User: The target is a lipase modulator from Roseateles, possibly a single domain of it.

Target sequence: MDEATRLDVEKLFSLNEPAARVRKQRMLEASLPPDAAREFAALMSRYDHYQEAQFQQLPPGEAAHSRADAMAQFDRLRALRVQYFGALLAERLYGAEEAQQLKLLAQFPIDPRP

Starting binder sequence: DEIIAFYIFDLKQDLKFYFYEGNKKGEPPSSVLEKLKESAKKYFKDDEDKGEEIAEELFYKEVND

The two are predicted to dock like this:
Amino acid sequence: MDEATRLDVEKLFSLNEPAARVRKQRMLEASLPPDAAREFAALMSRYDHYQEAQFQQLPPGEAAHSRADAMAQFDRLRALRVQYFGALLAERLYGAEEAQQLKLLAQFPIDPRP
Amino acid sequence: DEIIAFYIFDLKQDLKFYFYEGNKKGEPPSSVLEKLKESAKKYFKDDEDKGEEIAEELFYKEVND
Repeated sequence: MDEATRLDVEKLFSLNEPAARVRKQRMLEASLPPDAAREFAALMSRYDHYQEAQFQQLPPGEAAHSRADAMAQFDRLRALRVQYFGALLAERLYGAEEAQQLKLLAQFPIDPRP
Repeated sequence: DEIIAFYIFDLKQDLKFYFYEGNKKGEPPSSVLEKLKESAKKYFKDDEDKGEEIAEELFYKEVND
């Protein structure tokens, strides 16, 4: 399981209401060996709970007030991913994206300017 | 530009939220795009037209990919 798998899961959640998502999940699982289907079902369940937690704790449409605030939000998001996926899986799913975002945060001020 | 790239990460998270919310409420995809544009205008307050262009690009990439 890797970043490409995470992106596929995200699209299943974004592009489908819950009933349609469950139907598509069952179809995908029927095409997989039993162990792979079980792993995929576990990932779908973990992502569902992670997504709910993320949206409750990090609401949309709010710009960070400072670089420190943006770093705190980033760290909170990473902590949630570790909580719901574990450190190894979270690194496989999100590590490349997080490295890119951290690089941008380290190089650019977010503080208000005149 | 690093500022634009950073706000794109925020907009991608907002897009996921707006789809999640709309799927629960049974709202059409056009409602998701409109909410994303409002977020983009807040992030790109000095160039709201640019913000809307980026929002459209992200939305259609998600829907079409």

All structures and binding effects here are computed predictions, not laboratory measurements.

What do the binder replacements F9→H, K16→V and Y43→Q do to the strength of the complex?

Expert: They are predicted to weaken it, and the mutant has no reliable docked position. In the starting design, F9 lies against target E97, Q100, Q101 and L104, K16 forms a salt bridge with target E10, and Y43 touches target G61 and A63. Losing any of these could matter. The starting design remains the reference for comparison.

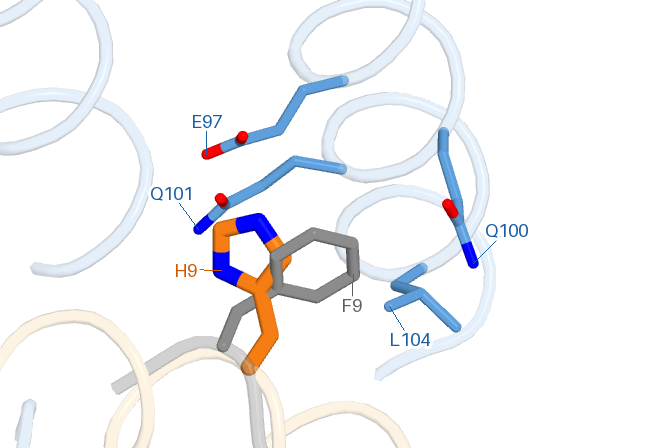
F9→H near target E97, Q100, Q101 and L104, with the old side chain in gray, the new one in orange and target residues in blue. The close-ups each come from a single predicted structure, whose polar contacts are dashed; the description keeps to bonds found in a majority of the models.

User: Tell me whether F6→Y, N23→R and E62→M affect how the binder binds the target.

Expert: They seem to: predicted binding improves. On the first helix, Y6 still meets target L105 and F108, and R23 preserves the hydrogen bonds to the backbone of target F13, S14 and N16. On the third helix, M62 extends its contact from target K11 to S14 and L15. A flexible nonpolar chain may suit that leucine, though the credit cannot be divided. This mutant becomes the reference.

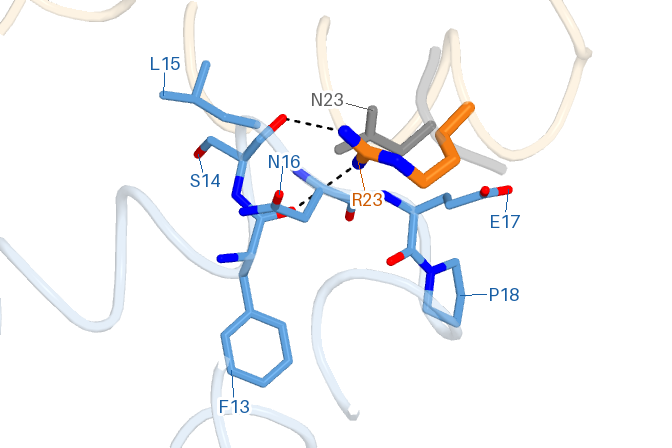
N23→R beside target residues F13 through P18.

User: Does the mutant with E2→A, F9→I and Y20→F represent an improvement in binding?

Expert: No, a large predicted regression. A2 still touches target Q107, but the smaller I9 no longer reaches target E97 and Q100. Without a hydroxyl, F20 gives up the hydrogen bond to target E52 and rests against target F13, Q51 and F55. Either loss may contribute, and none of the replacements is kept.

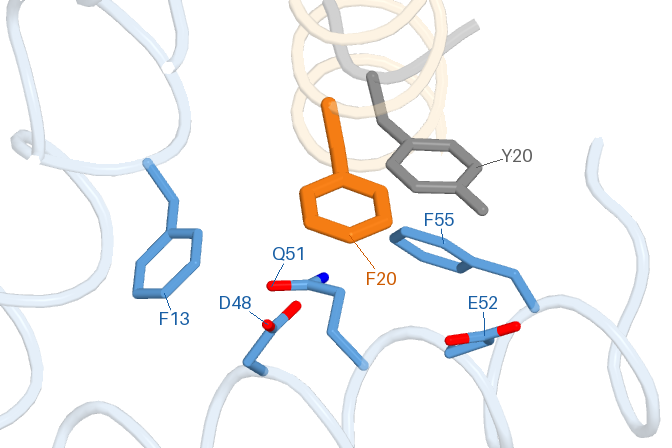
Y20→F among target F13, D48, Q51, E52 and F55.

User: What do K16→I, R23→I and S39→D do to the complex?

Expert: They weaken it in the prediction, so the reference stands. I16 cannot form the salt bridge with target E10, and I23 stays beside target N16 and E17 without arginine's hydrogen bonds to the target backbone. D39, on the second helix, picks up target G61, which probably does not make up for those polar interactions.

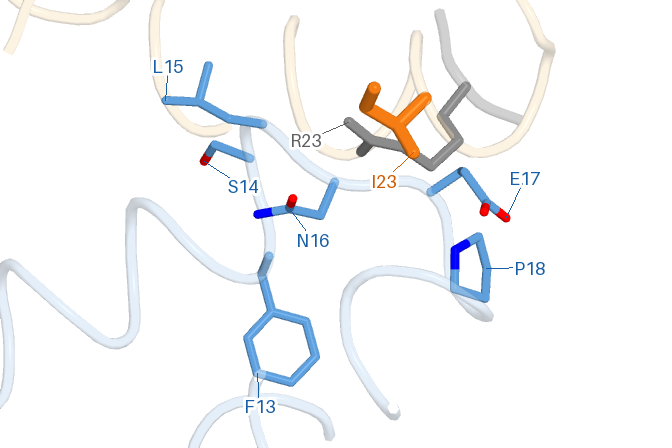
R23→I beside target residues F13 through P18.

User: Tell me whether F19→R affects binding.

Expert: It seems to: modelled binding weakens, and F19 stays. The phenyl ring covers target S14 and L15, whereas arginine trades that packing for a hydrogen bond to S14. This suggests that the spot is better served by a nonpolar surface than by a charged group.

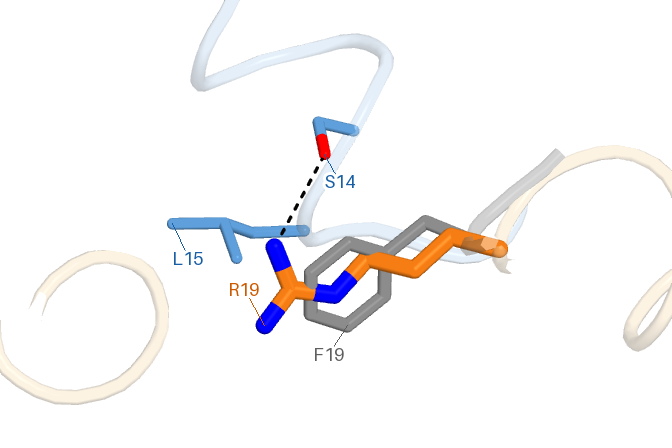
F19→R next to target S14 and L15.

User: Is the F17→Q mutant an improvement?

Expert: No; predicted binding is neither better nor worse. F17 lies against target F55, P59 and P60. Glutamine keeps P60, adds target Q54 and hydrogen-bonds to the backbone of target L58, plausibly making up for the ring's lost packing. The reference is unchanged.

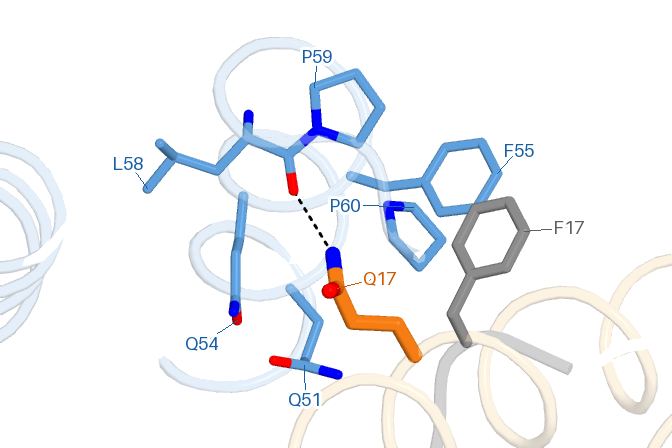
F17→Q near target Q54, F55, L58, P59 and P60.

User: What does E21→K do to the strength of the complex?

Expert: It is predicted to weaken it greatly and is not adopted. E21 has no lasting target contact, while K21 forms a salt bridge with target E52 and leans on target F55. That looks favorable, so the new contacts do not explain the result. Binder Y20 shifts off F55, however, which may mean the neighbors compete for the same patch.

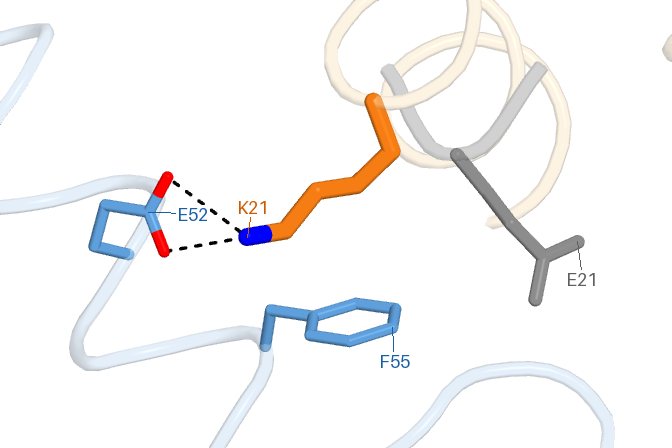
E21→K beside target E52 and F55.

User: Tell me whether Y7→N, K16→V and M62→L affect binding.

Expert: They seem to: computed binding weakens sharply. N7 loses tyrosine's contact with target A63, V16 touches target E10 but has no charge to pair with it, and L62 only grazes target K11, S14 and L15. Each shorter side chain gives something up, so none can be singled out. The reference stays.

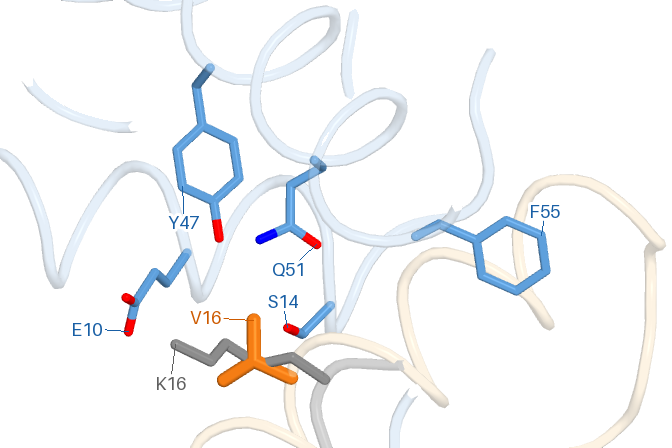
K16→V near target E10, S14, Y47, Q51 and F55.

User: Does combining F17→Q, Y20→F and E21→K represent an improvement?

Expert: Yes, a predicted improvement, and this is the new reference. Q17 meets target Q54 and P60, F20 settles against target F13, D48, Q51 and E52, and K21 pairs with E52 while touching target F55. Binder K16 also gains a salt bridge to target E97.

Alone, F17→Q is neutral and E21→K is very unfavorable in the predictions, so the effect depends on context. Perhaps removing the ring at 17 and the hydroxyl at 20 frees F55 and E52 for the lysine.

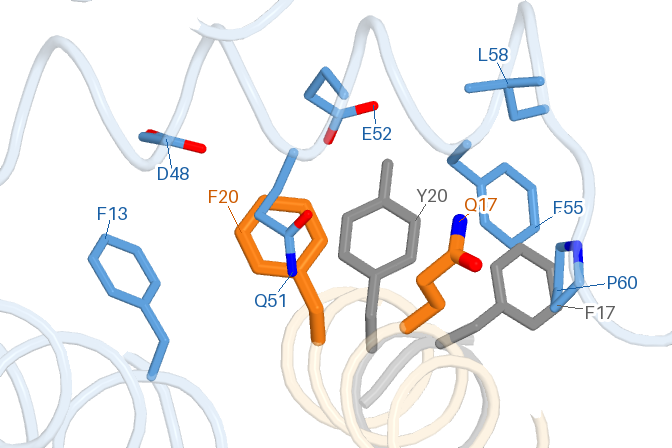
Y20→F and F17→Q among target F13, D48, Q51, E52, F55, L58 and P60.

User: What do Y6→I, F9→K and D65→M do to the complex?

Expert: They greatly weaken it in the prediction, leaving no dependable binding arrangement, and are discarded. In the reference, Y6 and F9 together cover a largely nonpolar target patch including L104, L105 and F108, and the terminal D65 forms a salt bridge with target K11. Removing both rings and that charge probably takes away too much support.

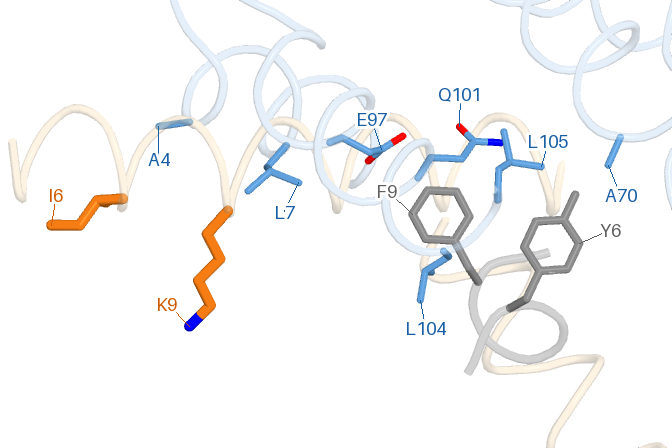
Y6→I and F9→K, overlaid on the reference's pose, near target A70, E97, Q101, L104 and L105.

User: Tell me whether I3→V affects binding.

Expert: It doesn't appear to in the prediction. I3, near the start of the first helix, touches target P109, and the shorter valine has no consistent contact. That interaction therefore seems to contribute little. The reference keeps I3.

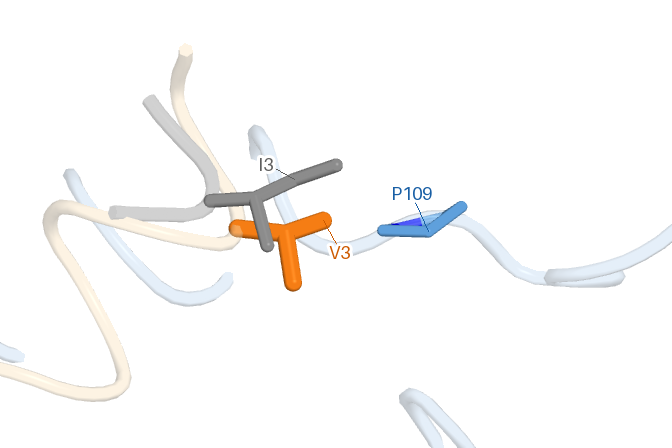
I3→V next to target P109.

User: Is the mutant with K16→Y, Q17→G and D46→E an improvement?

Expert: No, a predicted regression, so it is set aside. Y16 hydrogen-bonds to target E10 but loses lysine's salt bridges to E10 and target E97. G17 gives up the packing on target Q54 and P60, and glycine also tends to destabilize helices. E46, in a binder loop, only brushes target R113. The first two replacements are the likelier causes.

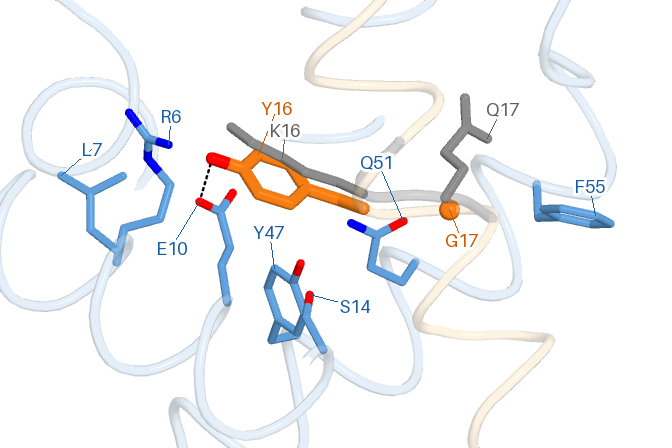
K16→Y and Q17→G near target R6, E10, S14, Y47, Q51 and F55.

User: What do F9→N, F20→Y and K21→I do to the strength of the complex?

Expert: Nothing notable in the prediction, and the reference holds. N9 retains only target Q101, and I21 keeps target F55 but loses the salt bridge to target E52. Y20 preserves the ring's contacts and adds hydrogen bonding to target D48, which may offset the losses. In this combination, at least, a ring at position 9 appears dispensable.

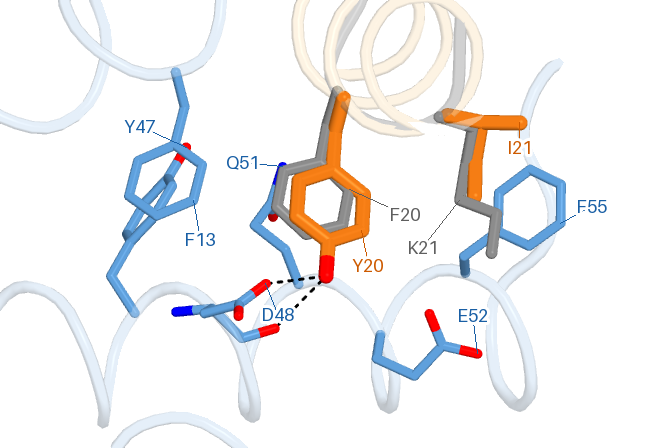
F20→Y and K21→I among target F13, D48, Q51, E52 and F55.

User: Tell me whether E2→D, I3→A and D46→T affect binding.

Expert: They don't appear to; computed binding is about the same. E2 and I3 touch target Q107 and P109, while D2 and A3 merely skim the area around target F108. Position 46 has no sustained contact either way. These positions seem peripheral, and the reference is retained.

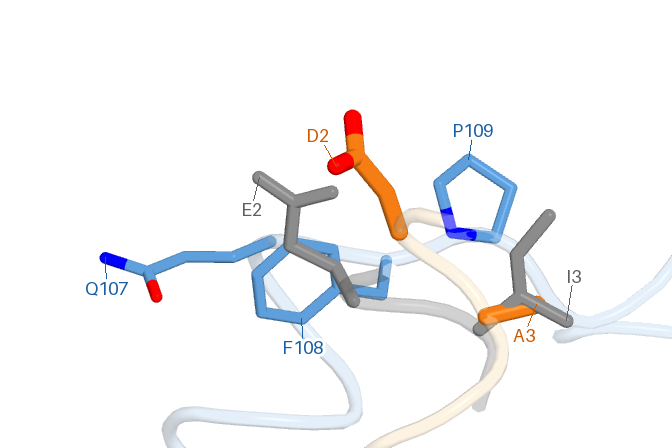
E2→D and I3→A beside target Q107, F108 and P109.

User: Does the F9→D mutant represent an improvement?

Expert: No, a large predicted regression, so F9 stays. Aspartate keeps target L104 but loses target E97 and Q101. Since the similarly sized asparagine is tolerated in another mutant, charge is a plausible culprit: a carboxylate is a poor match for a leucine and may be repelled by E97.

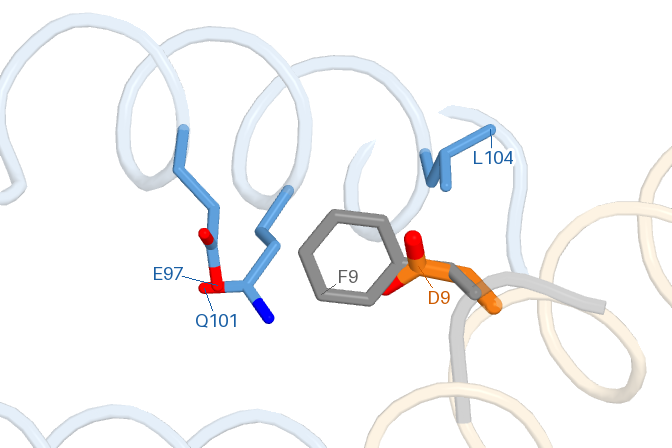
F9→D near target E97, Q101 and L104.

User: What does F20→L do to the complex?

Expert: It is predicted to weaken it greatly and is not kept. F20 spans target F13, D48, Q51 and E52, whereas leucine holds only Q51. As tyrosine also fits here, the site seems to need a broad aromatic ring, with hydrophobicity alone being insufficient.

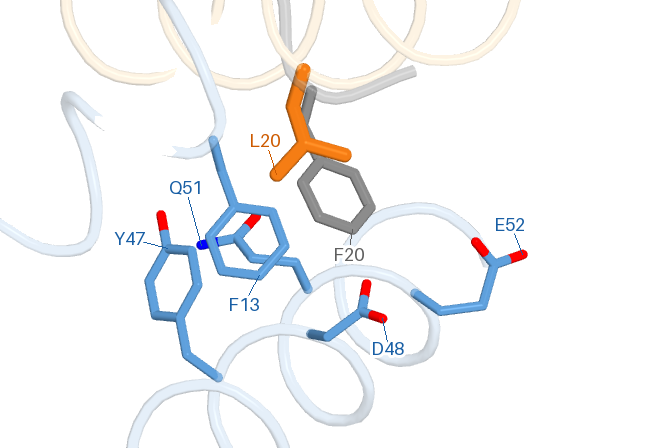
F20→L among target F13, Y47, D48, Q51 and E52.

User: Tell me whether D10→K affects binding.

Expert: It seems to: predicted binding improves, and the mutant becomes the reference. Binder D10 has no persistent target contact, but the longer K10 reaches target E62. No salt bridge is modelled, though a positive charge likely suits that acidic neighbor better. Nearby, binder Y6 gains target A70, and binder Y7 gains target A63 and a hydrogen bond to the backbone of target A64, suggesting a closer fit along this loop.

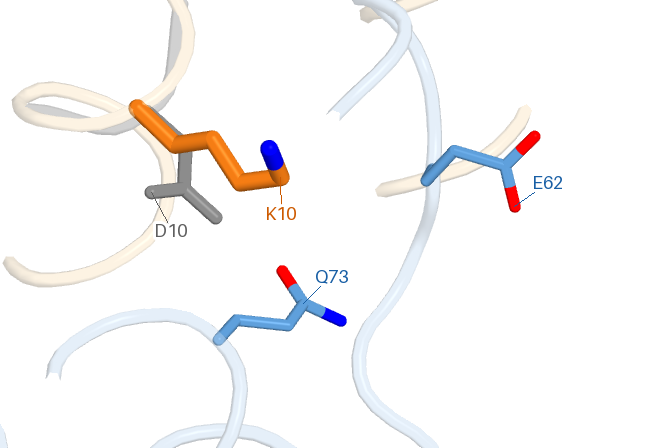
D10→K near target E62 and Q73.

User: Which design is best overall?

Expert: The current reference, which carries F6→Y, D10→K, F17→Q, Y20→F, E21→K, N23→R and E62→M. It is predicted to bind far better than the starting design, with a confidently modelled interface.

Its sequence is: DEIIAYYIFKLKQDLKQYFFKGRKKGEPPSSVLEKLKESAKKYFKDDEDKGEEIAEELFYKMVND

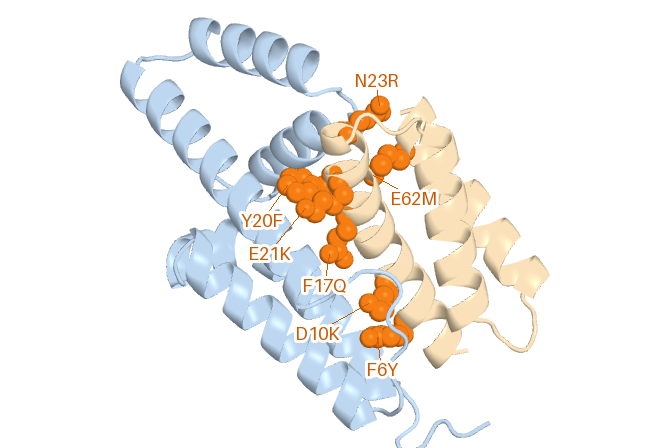
The whole final complex, with the target in pale blue, the binder in pale orange and side chains that differ from the start as orange spheres.

User: What does this target want from a binder?

Expert: The predictions favor an interface carried mainly by the binder's first helix, with aromatic rings supported by positive charges. Single replacements give the clearest evidence: a ring at 20 against target F13 and D48 to E52, phenylalanine over arginine at 19 by target S14, phenylalanine over aspartate at 9 by target L104, and lysine over aspartate at 10 by target E62. Position 17 accepts phenylalanine or glutamine beside target P60.

Grouped replacements suggest, less firmly, keeping a ring at 6 against target L105 and F108, lysine at 16 for target E10 and E97, a hydrogen-bond donor at 23 for the backbone around target S14, and methionine at 62 nearby. Binder positions 2, 3 and 46 look tolerant.

The predictions argue against a negative charge at 9, leucine at 20, arginine at 19 and, more tentatively, losing the charge at 16. Lysine at 21 is favored only together with Q17 and F20, so a new salt bridge needs to be judged with its neighbors.